# Nanobody substitutions against a Streptomyces DUF6193 protein

The target is a DUF6193 family natural product biosynthesis protein from an unclassified Streptomyces.

Target sequence: MESIEEEAGSADESVAAKWADVLSCDPDLIDRAVPRTAYSHLSLRQFYPMVGHGVLFLRRSTRWPYARDVATAYPLFKGGYRVFRDSDRTELGEVDTVEEAYALIAAHLPDDCGRPSR

Starting nanobody, numbered sequentially along the chain: QVQLVESGGGSVQAGGSLRLSCAASGNTSSVEAYGWFRQAPGKEREGVAALDKLPGYPYYADSVKGRFTVSLDNAKNTVYLQMNSLKPEDTALYYCAAAEDWDPLFGLPPEEYDYWGQGTQVTVSA

Folding the sequences together gives this model.
Amino acid sequence: MESIEEEAGSADESVAAKWADVLSCDPDLIDRAVPRTAYSHLSLRQFYPMVGHGVLFLRRSTRWPYARDVATAYPLFKGGYRVFRDSDRTELGEVDTVEEAYALIAAHLPDDCGRPSR
Amino acid sequence: QVQLVESGGGSVQAGGSLRLSCAASGNTSSVEAYGWFRQAPGKEREGVAALDKLPGYPYYADSVKGRFTVSLDNAKNTVYLQMNSLKPEDTALYYCAAAEDWDPLFGLPPEEYDYWGQGTQVTVSA
Repeated sequence: MESIEEEAGSADESVAAKWADVLSCDPDLIDRAVPRTAYSHLSLRQFYPMVGHGVLFLRRSTRWPYARDVATAYPLFKGGYRVFRDSDRTELGEVDTVEEAYALIAAHLPDDCGRPSR
Repeated sequence: QVQLVESGGGSVQAGGSLRLSCAASGNTSSVEAYGWFRQAPGKEREGVAALDKLPGYPYYADSVKGRFTVSLDNAKNTVYLQMNSLKPEDTALYYCAAAEDWDPLFGLPPEEYDYWGQGTQVTVSA
């Protein structure tokens, strides 16, 4: 029988449940390649995935005000992504593929990056 | 501390186009995003389009997607709403709004906006 360790798994289970929802969400809400590529990075799985307006946001907290210090891949109309960190208004780059976008995000995680602090 | 003045409203036949402008003045350097809202008689104010200043990603209500385009001229601090293929149901008073602390995840709710213009009327006849 699966034993979900209460101490170790509380925030992890909440984050894991959110990832399950996002990875199986309606493709009309977001191109599924986006959350799938983000999920392929182990360092990004610790963040809460949140989808809005066709964009995947990775957040440390599920409560307002959200920390916005994990960068976001904003899809461009003509294809590709502008990778931008909202918290300090820094553009990390423009890239052609979702794989490049999430590699760039994973390489620029905040200094005290950790699990969501729910 | 931010003033917003809309212009460009008017009357047009269905299928026509209008371009709304919103001139922003005051402490505009603190603005993170601009939005366009509309309110028809007897209805609640609804978000139509929004644009963050950086990274400049546009947000649209489903009812206007593909027909309306929001843009910003940073040099003039002027936000535009290009409205194409207009329908009678687009008839409303259109408002410009600005937000200083704006979360792109929740870009269209009016609660995210701190400053509001007086509105410009758009009337679309069948």

All structures and binding changes described here are computed predictions, not measurements.

## Round 1: Asp103Leu

The binder's Asp103, in CDR3, forms a salt bridge with target Arg59. Substituting leucine leaves a much weaker predicted binder. The variant has no reliable bound arrangement. Leucine is similar in size but uncharged, so the lost charge pairing is the likely cause.

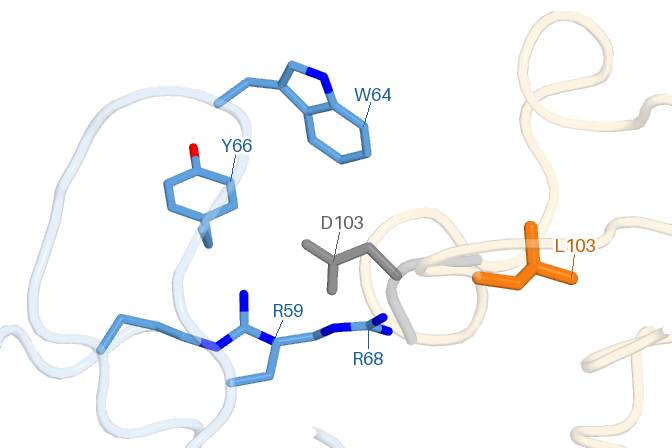
Asp103Leu overlaid on the baseline pose near target Arg59 and Arg68, with the old side chain gray, the new one orange and target residues blue. Here and below, any dashes link polar atoms that lie close in one sampled model; the description keeps to bonds found in a majority of the models.

## Round 2: Leu54Phe

Leu54, in the binder's CDR2, rests against target Phe84. With phenylalanine here, the modelled interaction loses strength against the baseline.

The ring lies against target Arg89 instead, and binder Leu105 gains contact with target Val51. Meanwhile, the binder loses its Glu32 salt bridge to Arg89, its Pro55 packing against Arg82 and its Tyr57 hydrogen bond to the His53 backbone. The bulkier side chain seems to unsettle its neighbors.

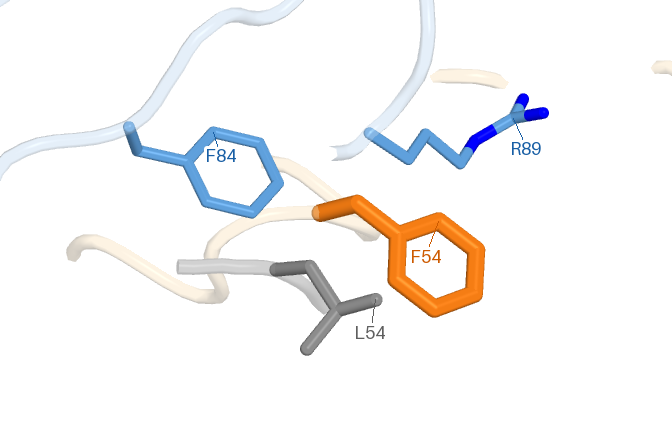
Leu54Phe beside target Phe84 and Arg89.

## Round 3: Asp103Thr

Here threonine replaces the binder aspartate that pairs with target Arg59. Predicted binding is sharply diminished, and no dependable complex emerges. A neutral hydroxyl apparently cannot stand in for a carboxylate opposite arginine.

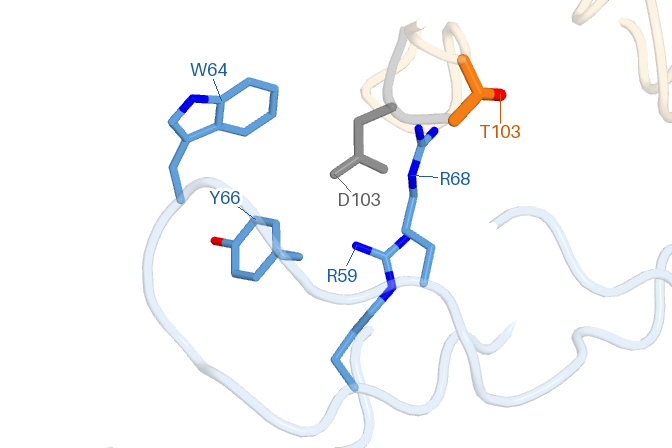
Asp103Thr overlaid on the baseline pose near target Arg59, Tyr66 and Arg68.

## Round 4: Leu54Thr

Threonine, smaller and more polar, replaces the binder leucine lying against target Phe84. This makes little difference to predicted binding, and the baseline stays. Threonine still touches Phe84, although binder Glu32 loses its salt bridge to target Arg68. A modest side chain seems sufficient for the Phe84 contact.

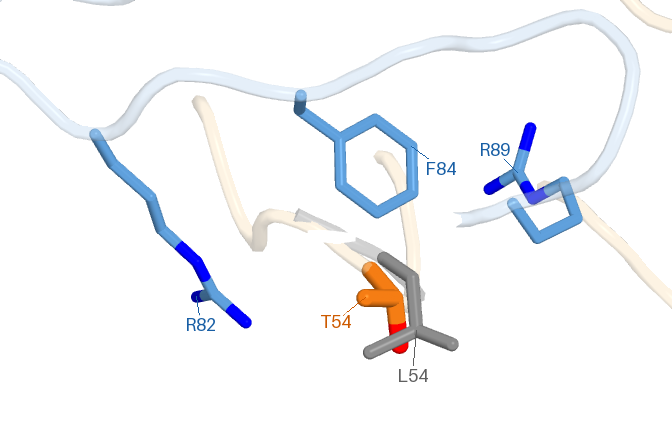
Leu54Thr with target Arg82, Phe84 and Arg89.

## Round 5: Asp103Trp

This substitution trades the binder's salt bridge partner for target Arg59 for a large aromatic ring. Once it is made, the binder is expected to grip far more loosely than the baseline does. Its placement on the target is uncertain. Tryptophan can stack against arginine, but that possibility does not appear to replace the negative charge.

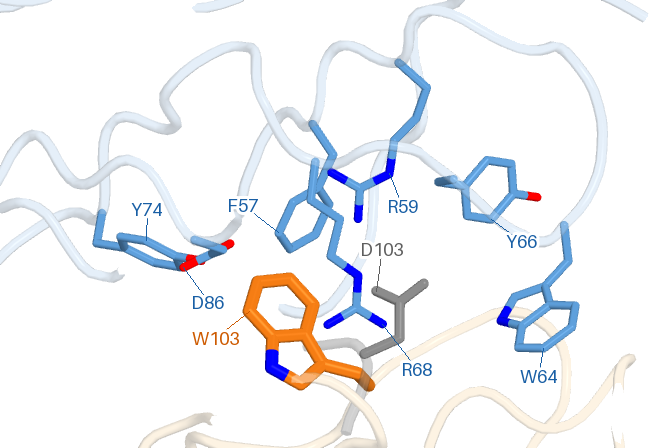
Asp103Trp among target Phe57, Arg59, Trp64, Tyr66 and Arg68.

## Round 6: Asp103Gly

Glycine removes the binder side chain that reaches target Arg59. Predicted binding suffers badly, again without a trustworthy pose. Since tiny, polar, aliphatic and aromatic replacements all fare alike, the missing carboxylate is a better explanation than crowding.

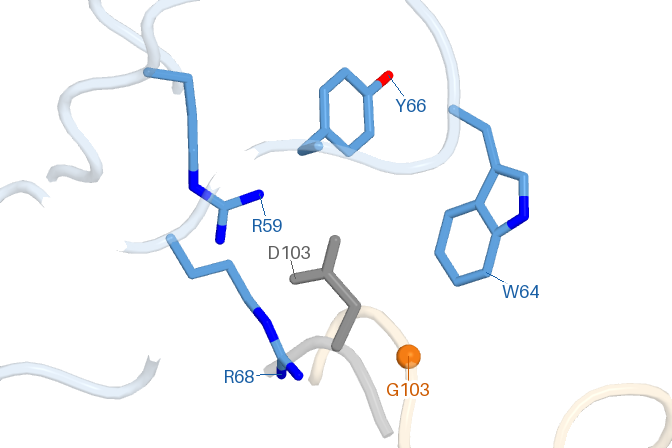
Asp103Gly overlaid on the baseline pose near target Arg59, Trp64 and Arg68.

## Round 7: Pro55Thr

The binder's Pro55, in CDR2, sits against target Tyr74, Arg82 and Phe84, and its backbone hydrogen-bonds to Arg82. Threonine here yields a stronger predicted binder, and Pro55Thr enters the baseline.

Thr55 keeps the aromatic contacts and the hydrogen bond but no longer packs against Arg82, while neighboring Leu54 now also reaches target Arg89. Removing proline's backbone constraint may let the loop settle more comfortably.

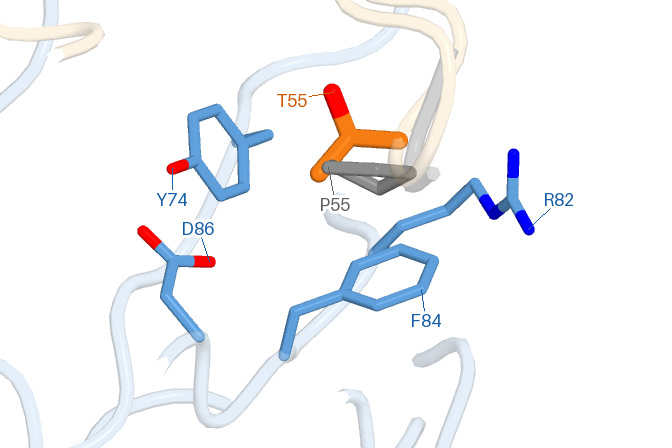
Pro55Thr with target Tyr74, Arg82, Phe84 and Asp86.

## Round 8: Trp102Tyr

Trp102, in the binder's CDR3, meets the target through a backbone hydrogen bond to Arg68. The tyrosine variant's computed interaction loses strength against the baseline. The hydrogen bond persists, so the contacts do not explain the decline.

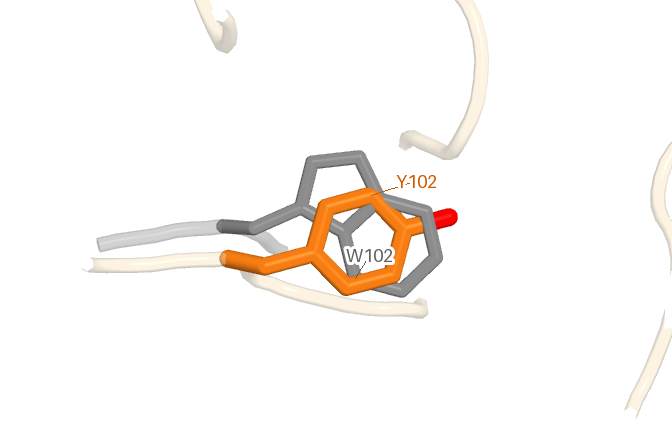
Trp102Tyr, with no target residue near enough to draw.

## Round 9: Pro104Ile

Here isoleucine replaces the binder's Pro104, a CDR3 residue nestled against target Phe57. Modelled binding is greatly diminished, and the binder finds no convincing position. Isoleucine is hydrophobic too, so proline probably contributes something more, such as a compact shape or a bend that orients the adjacent Asp103.

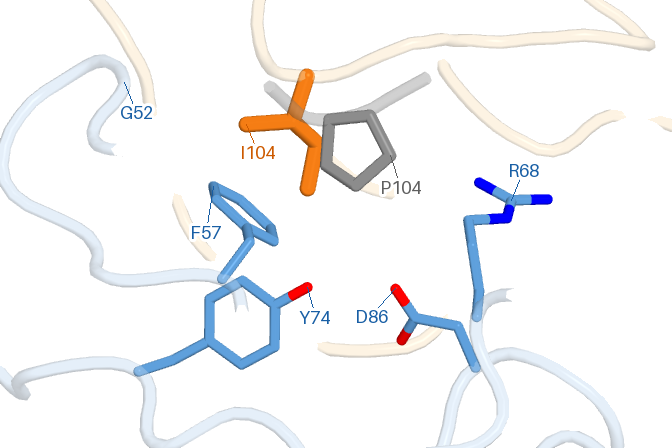
Pro104Ile overlaid on the baseline pose near target Phe57, Arg68, Tyr74 and Asp86.

## Round 10: Pro104Phe

Phenylalanine takes the place of the binder proline that touches target Phe57. It makes predicted binding far weaker, and the resulting complex is too uncertain to interpret. As with isoleucine, added bulk or a lost backbone constraint may be responsible; these variants cannot separate the two.

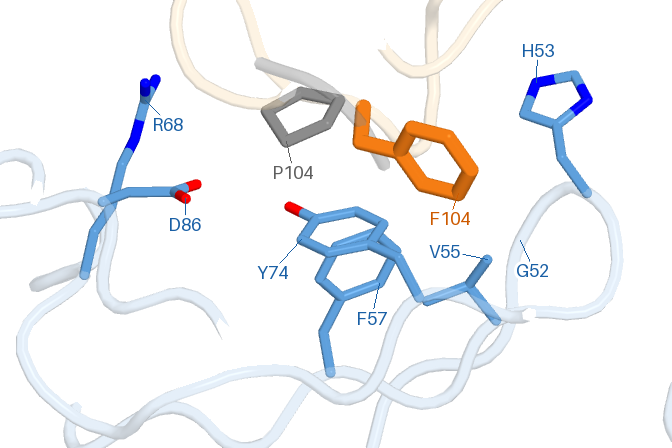
Pro104Phe among target Gly52, His53, Val55, Phe57 and Tyr74.

## Round 11: Leu54Glu

In the baseline, binder Leu54 touches target Phe84 and Arg89. Once glutamate is introduced, the binder is predicted to hold the target more loosely.

Glu54 keeps these contacts but forms no salt bridge with Arg89. Binder Asp103 gains packing against target Arg68, and Pro104 against target Asp86, while binder Asp52 comes close to the like-charged Asp86. Extra negative charge near that target aspartate is plausibly the cost.

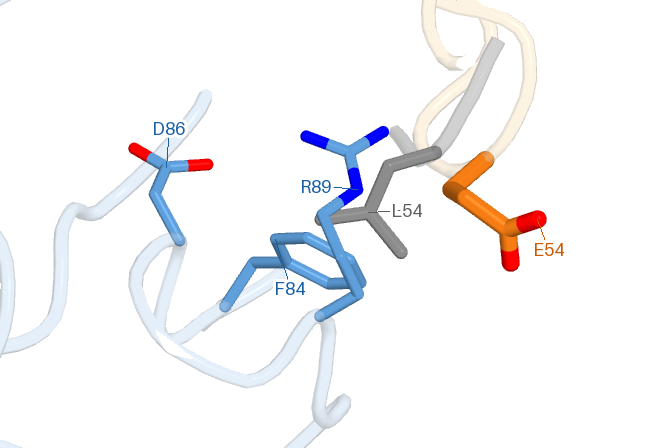
Leu54Glu with target Phe84, Asp86 and Arg89.

## Round 12: Thr55Ile

The binder's Thr55 lies against target Tyr74 and Phe84, with a backbone hydrogen bond to Arg82. With isoleucine, predicted binding is essentially unaffected, and threonine stays.

Ile55 makes the same contacts, and binder Pro104 picks up target Asp86. The threonine hydroxyl therefore seems dispensable. Both residues branch at the beta carbon and lack proline's ring, and either feature may suit this spot.

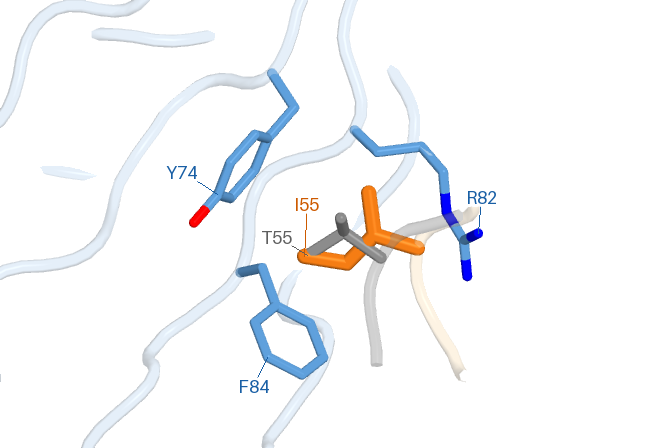
Thr55Ile beside target Tyr74, Arg82 and Phe84.

## Round 13: Leu105Trp

Leu105, in the binder's CDR3, fits against target Met50 and Phe57. Tryptophan here leaves a weaker predicted binder. It retains that packing and adds a backbone hydrogen bond to target His53, so the contacts offer no clear cause. The large, rigid ring may simply fit this hydrophobic patch less well.

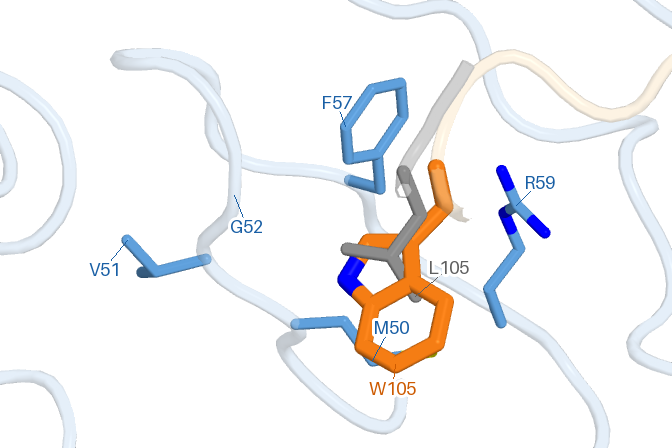
Leu105Trp among target Met50, Val51, Gly52, Phe57 and Arg59.

## Round 14: Trp102Phe

Phenylalanine replaces the binder tryptophan whose backbone bonds to target Arg68. The modelled interaction gains strength over the baseline, and Trp102Phe is carried forward alongside Pro55Thr.

The hydrogen bond remains, and binder Asp103 gains a salt bridge to Arg68. The effect is probably indirect, perhaps through loop shape. Smaller size alone cannot account for it, because tyrosine lowers predicted binding and differs from phenylalanine only by a hydroxyl.

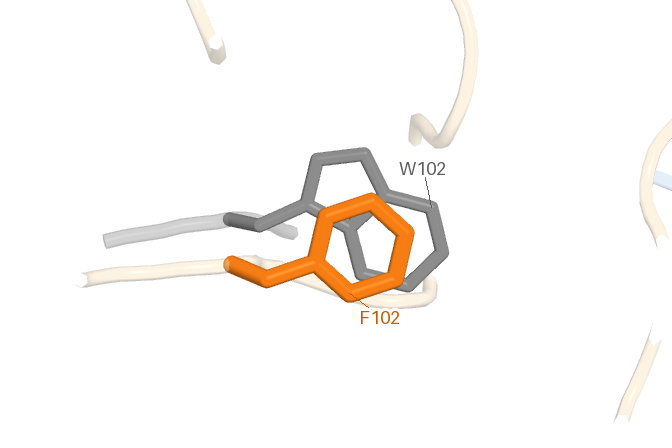
Trp102Phe, with no target residue near enough to draw.

## Round 15: Leu54Lys

Here lysine replaces the binder leucine that contacts target Phe84 and Arg89. Predicted binding is enhanced, and Leu54Lys joins the baseline.

Lys54 still rests against Phe84 and forms a salt bridge with target Asp86. It gives up the Arg89 contact and approaches the like-charged target Arg68, which loses its salt bridge to binder Asp103. Pairing with Asp86 apparently outweighs these costs, a reading consistent with glutamate's decline and with the lack of gain from neutral threonine or phenylalanine.

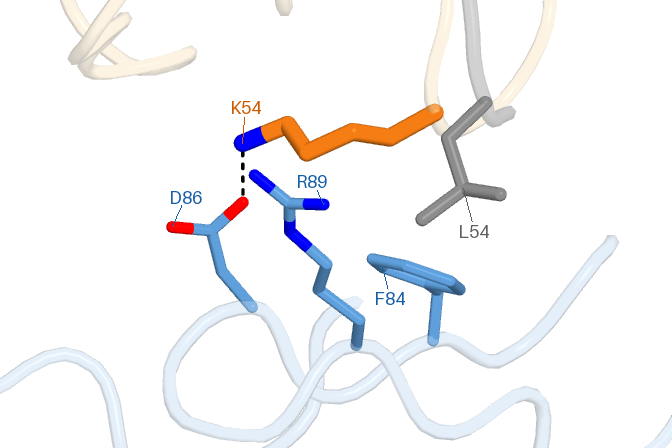
Leu54Lys with target Phe84, Asp86 and Arg89.

## The resulting design

The best design combines Leu54Lys, Pro55Thr and Trp102Phe. It is predicted to bind far better than the starting nanobody, and its interface is modelled with confidence.

Final sequence: QVQLVESGGGSVQAGGSLRLSCAASGNTSSVEAYGWFRQAPGKEREGVAALDKKTGYPYYADSVKGRFTVSLDNAKNTVYLQMNSLKPEDTALYYCAAAEDFDPLFGLPPEEYDYWGQGTQVTVSA

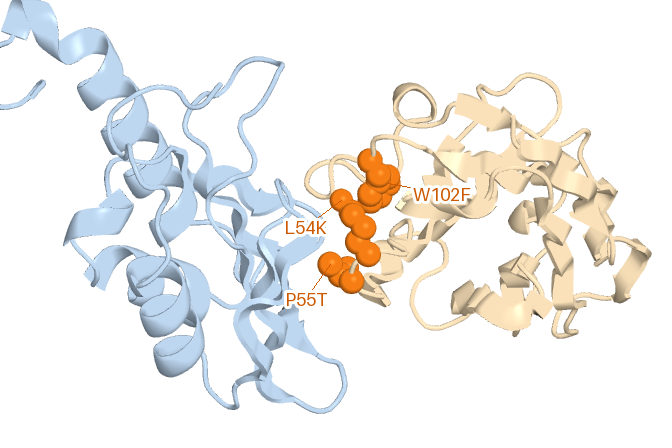
The whole final complex, with the target pale blue, the binder pale orange and the side chains that differ from the start as orange spheres.

## What this target wants

Above all, the predictions favor keeping the binder's Asp103 opposite target Arg59 and Pro104 against target Phe57. Every replacement tried at either position sharply reduces predicted binding. Nearby, they favor leucine over tryptophan at binder position 105, against target Met50 and Phe57, and phenylalanine over tryptophan or tyrosine at position 102.

In CDR2, they favor lysine at position 54, where it can lie along target Phe84 and pair with Asp86, and they disfavor glutamate or phenylalanine. At position 55, threonine or isoleucine suits target Tyr74 and Phe84 better than proline does.

Other modelled contacts remain untested by substitution. Binder Glu32 and Asp101 pair with target Arg89 and Arg68, respectively. Binder Tyr57, Tyr59, Phe106 and Leu108 gather around target His53, with Tyr57 also covering Val55, Tyr74 and Pro75, and Phe106 touching Tyr66.

Overall, the predictions favor acidic partners for the target's arginines, a basic partner for its Asp86 and compact packing against its hydrophobic strand residues. They argue against neutralizing binder position 103, enlarging positions 104 or 105, or adding negative charge near target Asp86.